The target was the C-terminal domain-containing protein of the bacterial chromosomal replication initiator DnaA.

Target sequence: MTSKKDIETMVYITDVVTNYIGIPKEFLFEKSKKRTIVTPRTLCMAFSREYTRATLKDIAKFYNKKDHSTVIHAIDNHRYLLDYDRKYSEICENLKELFNKNLQKKTRMAEAYTLKKGDKFFGIFNQYKKAVKIAEEILAEVVEINPINIHERESSR

Starting minibinder sequence: GLSIEERMAQARSHHRDGAEELQEFYPDNPNARKNIALYREIVDMPDDELAADIQEHRREQRERRAQ

Predicted structure:
Amino acid sequence: MTSKKDIETMVYITDVVTNYIGIPKEFLFEKSKKRTIVTPRTLCMAFSREYTRATLKDIAKFYNKKDHSTVIHAIDNHRYLLDYDRKYSEICENLKELFNKNLQKKTRMAEAYTLKKGDKFFGIFNQYKKAVKIAEEILAEVVEINPINIHERESSR
Amino acid sequence: GLSIEERMAQARSHHRDGAEELQEFYPDNPNARKNIALYREIVDMPDDELAADIQEHRREQRERRAQ
């Protein structure tokens, strides 16, 4: 279930991205006939995934899409463009600076990994890179643990 | 995967389409005009420079993730 805060964050993301690219925000909610909306749609869906707790289905619904496959494709496209398109990466870095300053980053699900060697499991890691590094040292295989939704709770004043 | 020539063609096509559509529909928006100019830089970049840009950027991204 999408919270009011997550919807407000997706509205904000949409406003900032479409303004940065220079297109009307209504464009992202309509059936598009043009291929140029790939970049702003990709940015909005990827950032919504990063800065909200909304599910893939809820992100798709927010942008008036039938199902979550559109969001999966956008996130895959986002990762591709980060790897191969310097201009896209620069846009992302600029937008991330703004979002990190103005939004609290929300992790939908914490990634978790363990190391498997034979029938035994060793440790729990919240970073893939750390898990891989140690797995190579002990000749173990990295196994993804089912994601759990973890939120840091304010515990001090 | 894609050859460097195929990635260059994909990059030119993507940025050309973006620039043409922004120019057609949003030519008076200052941010659209800025992005049109940036996209056209890719379209007009010489082949050797574009190939190097793609390959160097990919190398930088791989190094960043390895850290």

Nothing was tested at the bench; all structures and effects on binding are model predictions.

## Mutant 1: positions 22 and 56

The binder edits were leucine 22 to asparagine and glutamate 56 to valine. Leu22 had grazed target Ile21 and Ile23, and Glu56 had grazed target Arg86. Once both were made, the predicted interaction was severely undermined. No reliable pose emerged, and both edits were dropped. Polarity beside two isoleucines, or lost charge near an arginine, may have been responsible.

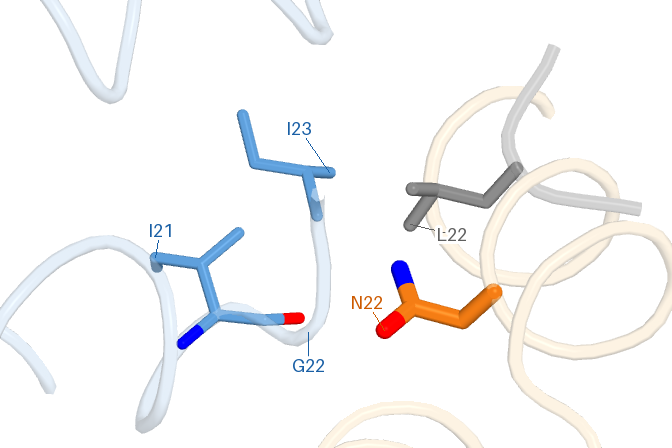
Leucine 22 to asparagine near target Ile21, Gly22 and Ile23, with the old side chain gray, the new one orange and target residues blue. Only one of the repeated predictions is pictured each time, with dashes for its possible hydrogen bonds; a bond that most other predictions lack is treated as absent in the text.

## Mutant 2: position 61

Glutamine 61, in the binder's third helix, was changed to leucine. It had rested against target Asp83. Predicted binding was far worse than that of the current lead, still the starting design. The complex could not be modelled confidently, perhaps because a bulky nonpolar group is a poor neighbor for a carboxylate. Gln61 stayed.

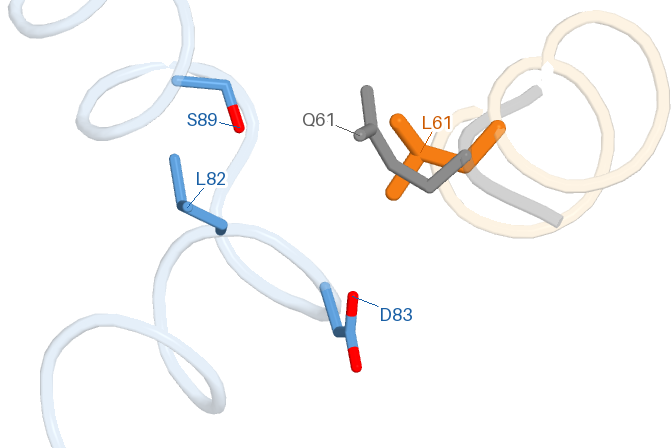
Glutamine 61 to leucine beside target Leu82, Asp83 and Ser89.

## Mutant 3: positions 21 and 32

This mutant combined glutamate 21 to glutamine with alanine 32 to proline. Glu21 had lain against target Lys34 and Thr36 and hydrogen-bonded to the backbone of Arg35 and Thr36; Ala32 had touched target Gly22. The mutant was predicted to engage the target much less tightly than the current lead and was discarded. Its placement was uncertain. Glutamine may have weakened the backbone bonds, or proline may have distorted the second helix.

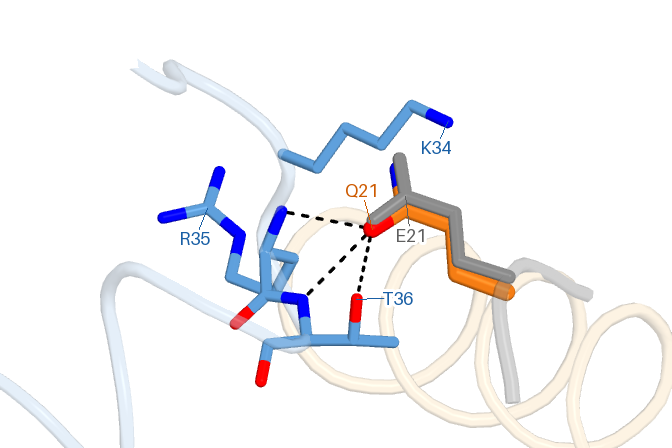
Glutamate 21 to glutamine near target Lys34, Arg35 and Thr36.

## Mutant 4: positions 25 and 61

The binder was altered by two edits, phenylalanine 25 to arginine and glutamine 61 to arginine. Phe25, in the first helix, had only brushed target Lys34, while Gln61 had rested on target Asp83. The modelled grip tightened, and this mutant became the current lead.

Arg25 lay against target Phe27 and formed a salt bridge with Glu30. Arg61 contacted target Leu82 and Asp83, hydrogen-bonding to the backbone of the former and pairing with the charge of the latter. Binder Gln10 stopped packing against target Tyr80. Matching target acids with positive charges plausibly helped, although neither edit could be credited separately.

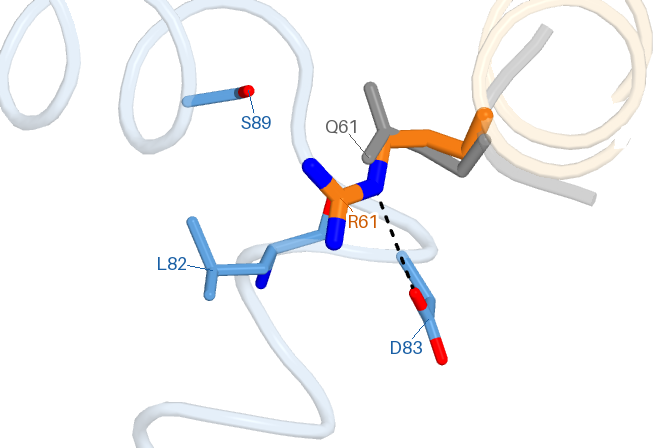
Glutamine 61 to arginine beside target Leu82, Asp83 and Ser89.

## Mutant 5: positions 14 and 61

The edits were histidine 14 to aspartate and arginine 61 to lysine. His14 had hydrogen-bonded to target Thr39, and Arg61 had held target Leu82 and Asp83. Introduced into the current lead, the pair produced a large predicted loss in binding and was not kept.

Asp14 formed a salt bridge with target Arg35, but Lys61 only skimmed target Leu82, Asp83 and Ser89. Binder Tyr26 gained contact with target Phe27, while binder Gln10 lost its hydrogen bond to target Tyr80. The new contacts apparently did not offset the combined losses.

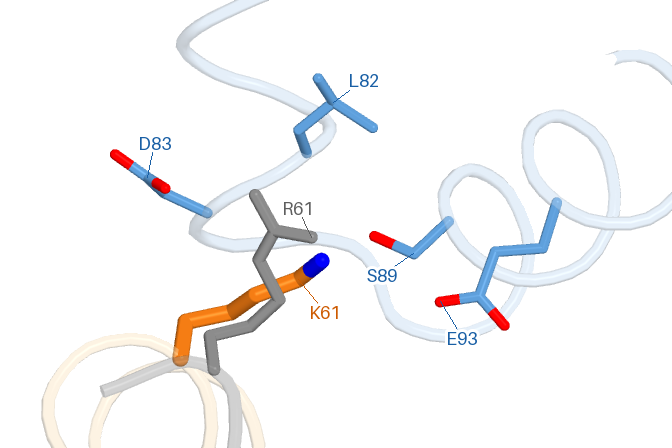
Arginine 61 to lysine near target Leu82, Asp83, Ser89 and Glu93.

## Mutant 6: position 32

Binder alanine 32 was changed to tryptophan. It had sat against target Gly22, with a hydrogen bond between its backbone and that of target Ile21. With this edit, the predicted interaction was greatly weakened, and Ala32 was retained. No dependable pose was found. Where two backbones approach so closely, there was probably no room for an indole ring.

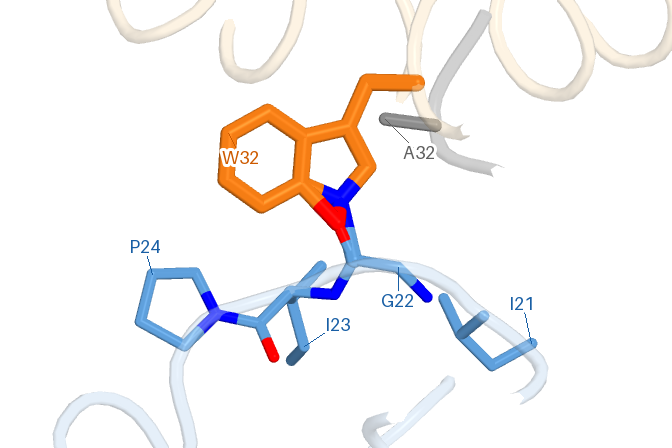
Alanine 32 to tryptophan beside target Ile21, Gly22, Ile23 and Pro24.

## Mutant 7: position 10

Glutamine 10, in the binder's first helix, was changed to arginine. It had hydrogen-bonded to target Tyr80. Predicted binding was better than that of the current lead, which this mutant replaced. Arg10 packed against the tyrosine instead, suggesting that nonpolar contact with the ring suited this site better than the hydrogen bond had.

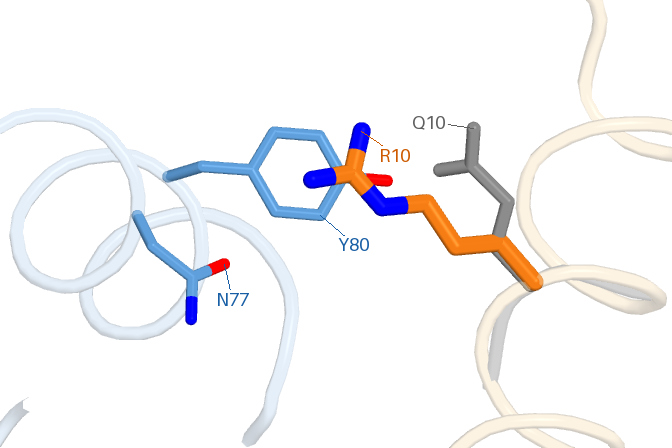
Glutamine 10 to arginine near target Asn77 and Tyr80.

## Mutant 8: position 60

The edit was glutamate 60 to glutamine, in the third helix, where Glu60 had formed a salt bridge with target Arg86. The binder bearing it was predicted to engage the target far less tightly than the current lead, and it was set aside. No credible complex resulted. Because glutamine is similar in size but neutral, the missing charge was the likely cause.

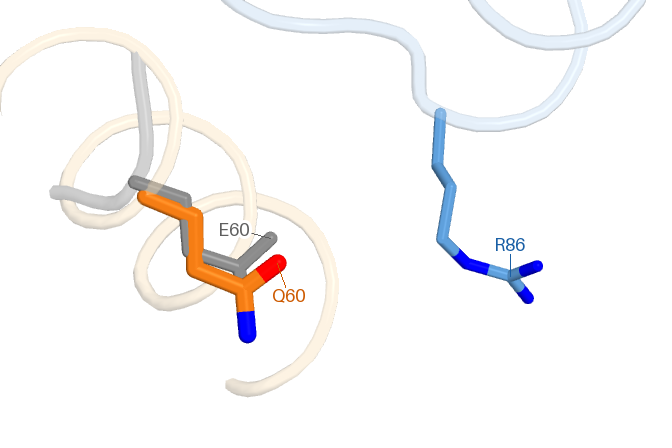
Glutamate 60 to glutamine beside target Arg86.

## Mutant 9: positions 25 and 60

The binder received arginine 25 to glutamine and glutamate 60 to aspartate. Arg25 had contacted target Phe27 and Glu30, and Glu60 had paired with target Arg86. The modelled grip loosened sharply, so neither edit was carried forward. The pose was unresolved; neutralizing one salt bridge partner while shortening another may have weakened two separate patches at once.

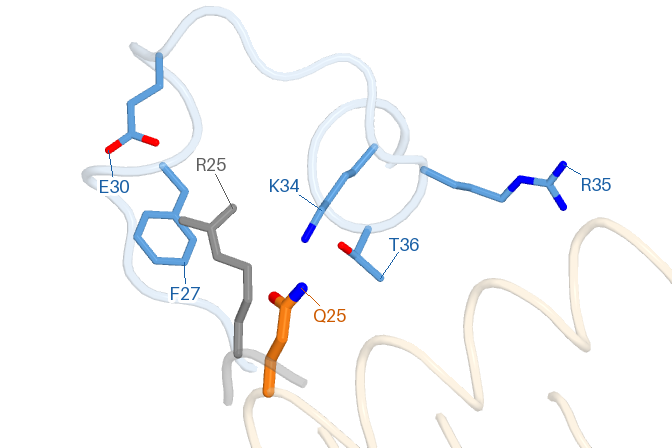
Arginine 25 to glutamine near target Phe27, Glu30, Lys34, Arg35 and Thr36.

## Mutant 10: position 17

Aspartate 17, in the first helix, was changed to serine. It had made no persistent contact with the target. The edit produced essentially no net change in predicted binding and was not adopted. Ser17 touched target Arg35, but binder Glu21 lost a hydrogen bond to target Thr36, and the two effects may have cancelled.

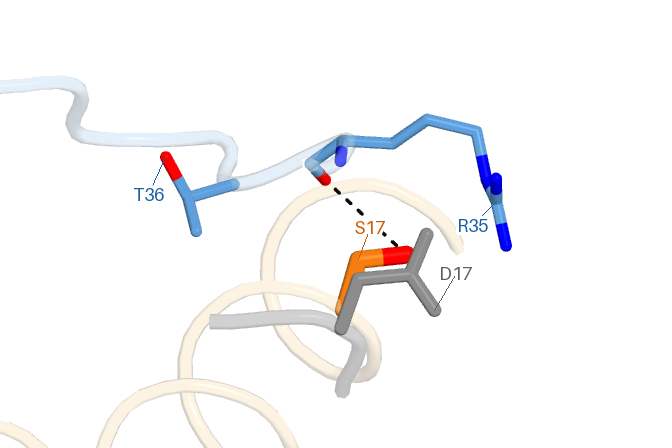
Aspartate 17 to serine near target Arg35 and Thr36.

## Mutant 11: positions 10 and 61

This mutant paired arginine 10 to glutamine, a reversion, with arginine 61 to lysine. Arg10 had leaned on target Tyr80, and Arg61 had bonded to target Leu82 and Asp83. Once both edits were made, the predicted interaction was badly undermined, and the arginines stayed.

Gln10 recovered its hydrogen bond to the tyrosine, while Lys61 again made only glancing contacts. The reversion undid an earlier gain, but the size of the loss suggested that lysine also fitted poorly despite its positive charge.

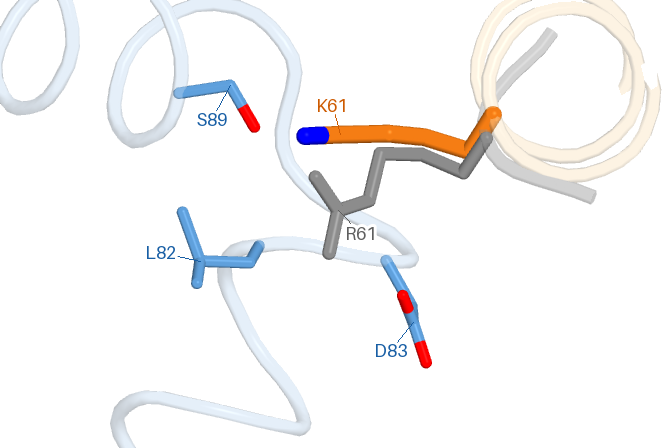
Arginine 61 to lysine beside target Leu82, Asp83 and Ser89.

## Mutant 12: positions 60 and 61

The edits were glutamate 60 to valine and arginine 61 to tryptophan. The original residues had formed salt bridges with target Arg86 and Asp83, respectively, and Arg61 had also held target Leu82. Computed binding was far worse than that of the current lead, and both edits were rejected. No trustworthy pose remained, probably because two hydrophobic groups now faced a charged surface.

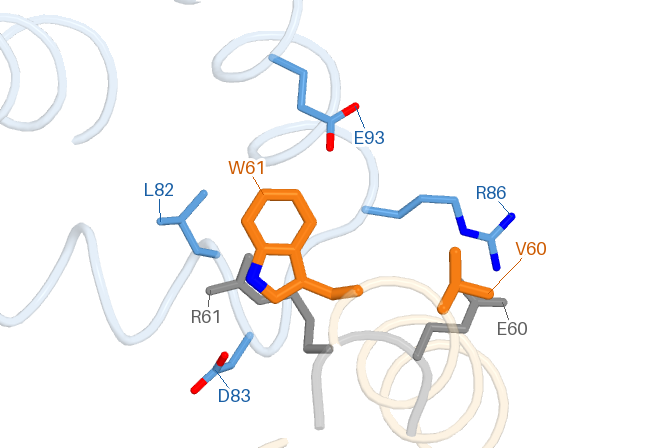
Arginine 61 to tryptophan and glutamate 60 to valine near target Leu82, Asp83, Arg86 and Glu93.

## Mutant 13: positions 17 and 60

Aspartate 17 to glutamine was combined with glutamate 60 to aspartate. Asp17 had lacked a stable partner, whereas Glu60 had paired with target Arg86. This binder was predicted to engage the target less tightly than the current lead and was not pursued.

Gln17 hydrogen-bonded to target Arg35 and Asp60 kept the salt bridge, but binder Glu21 again lost its bond to target Thr36. That loss had been tolerated in mutant 10, so the shorter acid may have contributed, although it was never tested alone.

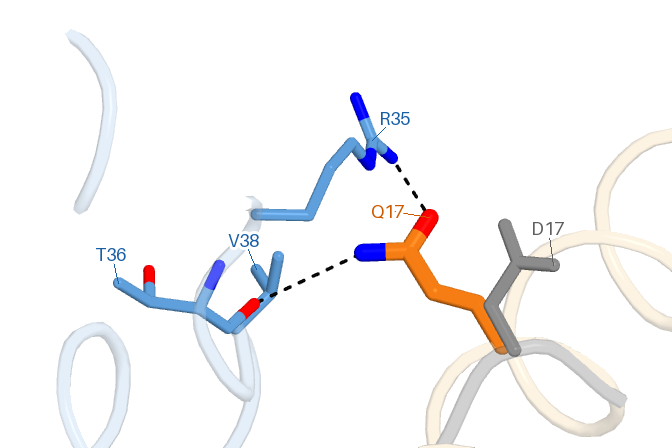
Aspartate 17 to glutamine near target Arg35, Thr36 and Val38.

## Mutant 14: position 60

The binder was altered by glutamate 60 to lysine, reversing the charge of a residue that had paired with target Arg86. Its predicted grip was greatly loosened, and Glu60 was kept. The model found no convincing arrangement, consistent with repulsion between lysine and the target arginine.

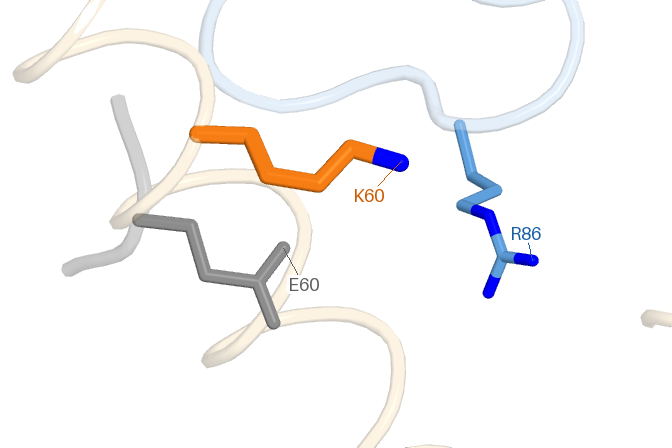
Glutamate 60 to lysine beside target Arg86.

## Mutant 15: position 15

Histidine 15, in the first helix, was changed to tyrosine. It had hydrogen-bonded to target Asp85. The edit produced a predicted gain in binding, and this mutant became the current lead.

Tyr15 kept the hydrogen bond and also packed against Asp85, so its longer reach probably improved the fit. Elsewhere, binder Arg10 gained a hydrogen bond to target Asn77, and binder Glu21 and Tyr26 met target Phe27. Binder Glu21 lost contact with target Ile37, and binder Glu41 lost its salt bridge with target Lys87.

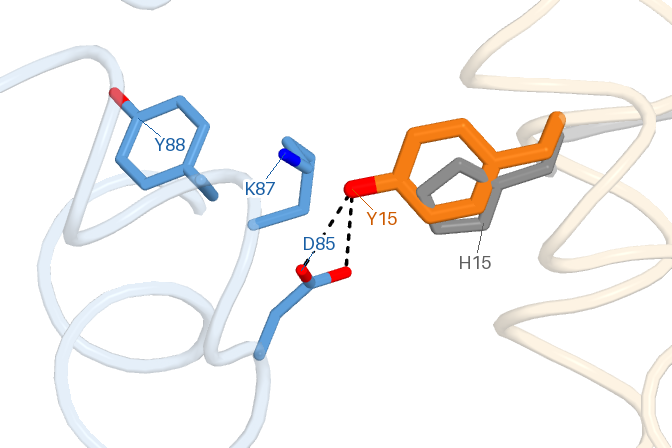
Histidine 15 to tyrosine near target Asp85, Lys87 and Tyr88.

## Mutant 16: positions 15 and 61

The edits were tyrosine 15 to histidine, a reversion, and arginine 61 to leucine. Tyr15 had engaged target Asp85, and Arg61 target Leu82 and Asp83. Together they severely weakened the predicted interaction and were abandoned. The binder could not be placed with confidence. Earlier leads had docked with His15, so leucine was the likelier cause, echoing mutant 2.

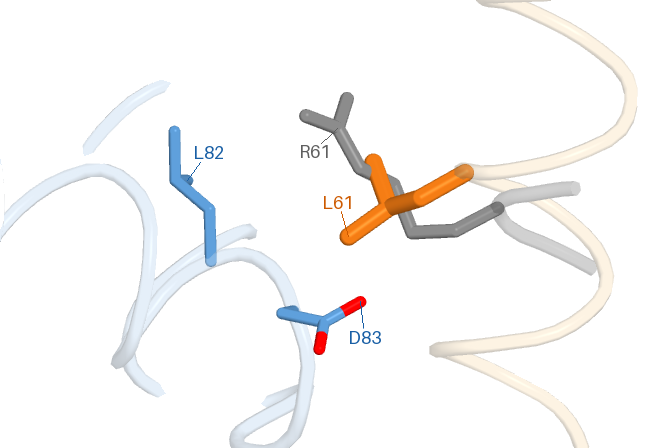
Arginine 61 to leucine beside target Leu82 and Asp83.

## Mutant 17: position 10

Binder arginine 10 was changed to isoleucine. It had hydrogen-bonded to target Asn77 and rested on Tyr80. Predicted binding was about on par with that of the current lead, which kept Arg10. Ile10 only grazed the tyrosine, and binder Ile54 lost contact with target Tyr84. These losses did not explain the tolerance, but arginine's contacts appeared dispensable in this background.

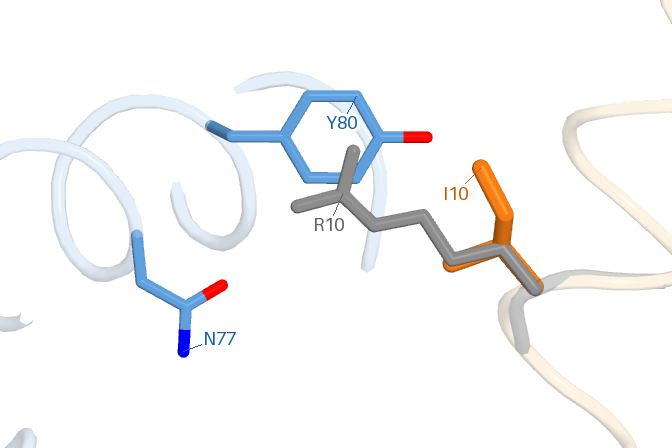
Arginine 10 to isoleucine near target Asn77 and Tyr80.

## Mutant 18: position 61

The edit was arginine 61 to alanine. Arg61 had packed against target Leu82 and Asp83, with a hydrogen bond and a salt bridge. The mutant was predicted to engage the target about as tightly as the current lead, and Arg61 stayed.

Ala61 scarcely reached either residue, so those bonds were apparently not essential here. Earlier losses at this position may have reflected poorly fitting side chains or accompanying edits more than the absence of arginine.

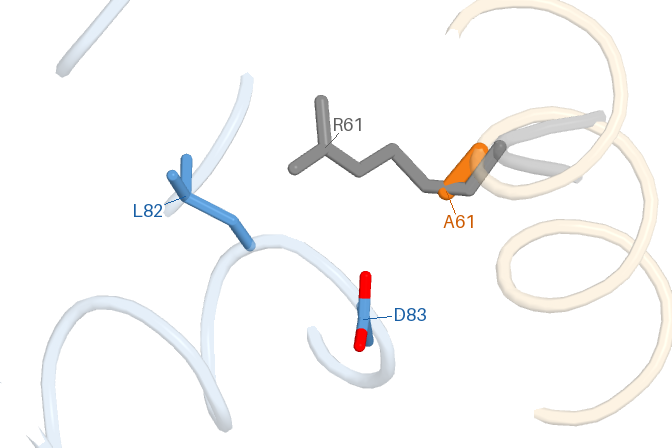
Arginine 61 to alanine beside target Leu82 and Asp83.

## Final design and target preferences

The best design was mutant 15, carrying glutamine 10 to arginine, histidine 15 to tyrosine, phenylalanine 25 to arginine and glutamine 61 to arginine. Its interface was modelled confidently, and its predicted binding was far better than that of the starting design.

Final sequence: GLSIEERMARARSHYRDGAEELQERYPDNPNARKNIALYREIVDMPDDELAADIQEHRRERRERRAQ

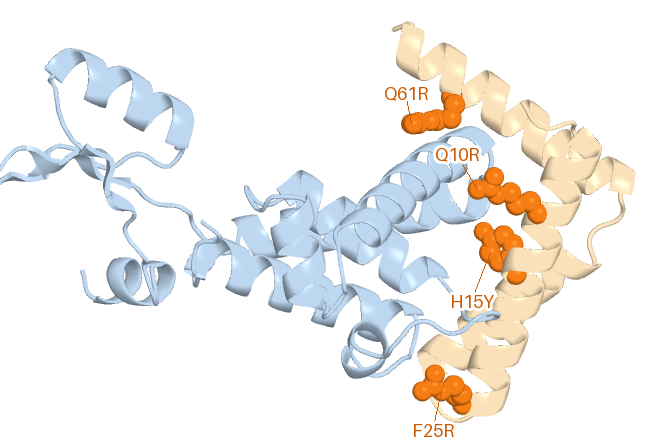
The final complex, with the target pale blue, the binder pale orange and side chains differing from the start as orange spheres.

Along the target stretch from Tyr80 to Arg86, the predictions favored an acid, preferably glutamate, at binder position 60 facing Arg86, and tyrosine at 15 facing Asp85. Arginine or isoleucine suited position 10 near Tyr80, and arginine or alanine suited 61 near Asp83. Binder Asp53, His57, Arg58 and Arg65 also contacted this stretch but were never varied.

At the other patch, the favored design had a small Ala32 against target Gly22, Leu22 against target Ile21 and Ile37, Glu21 bonded to target Thr36, and Arg25 paired with target Glu30. Evidence for the last three came only from combined edits.

The predictions argued against neutral or positive residues at binder position 60, bulk at 32, and leucine, or probably lysine, at 61. New contacts with target Arg35 brought no predicted net gain.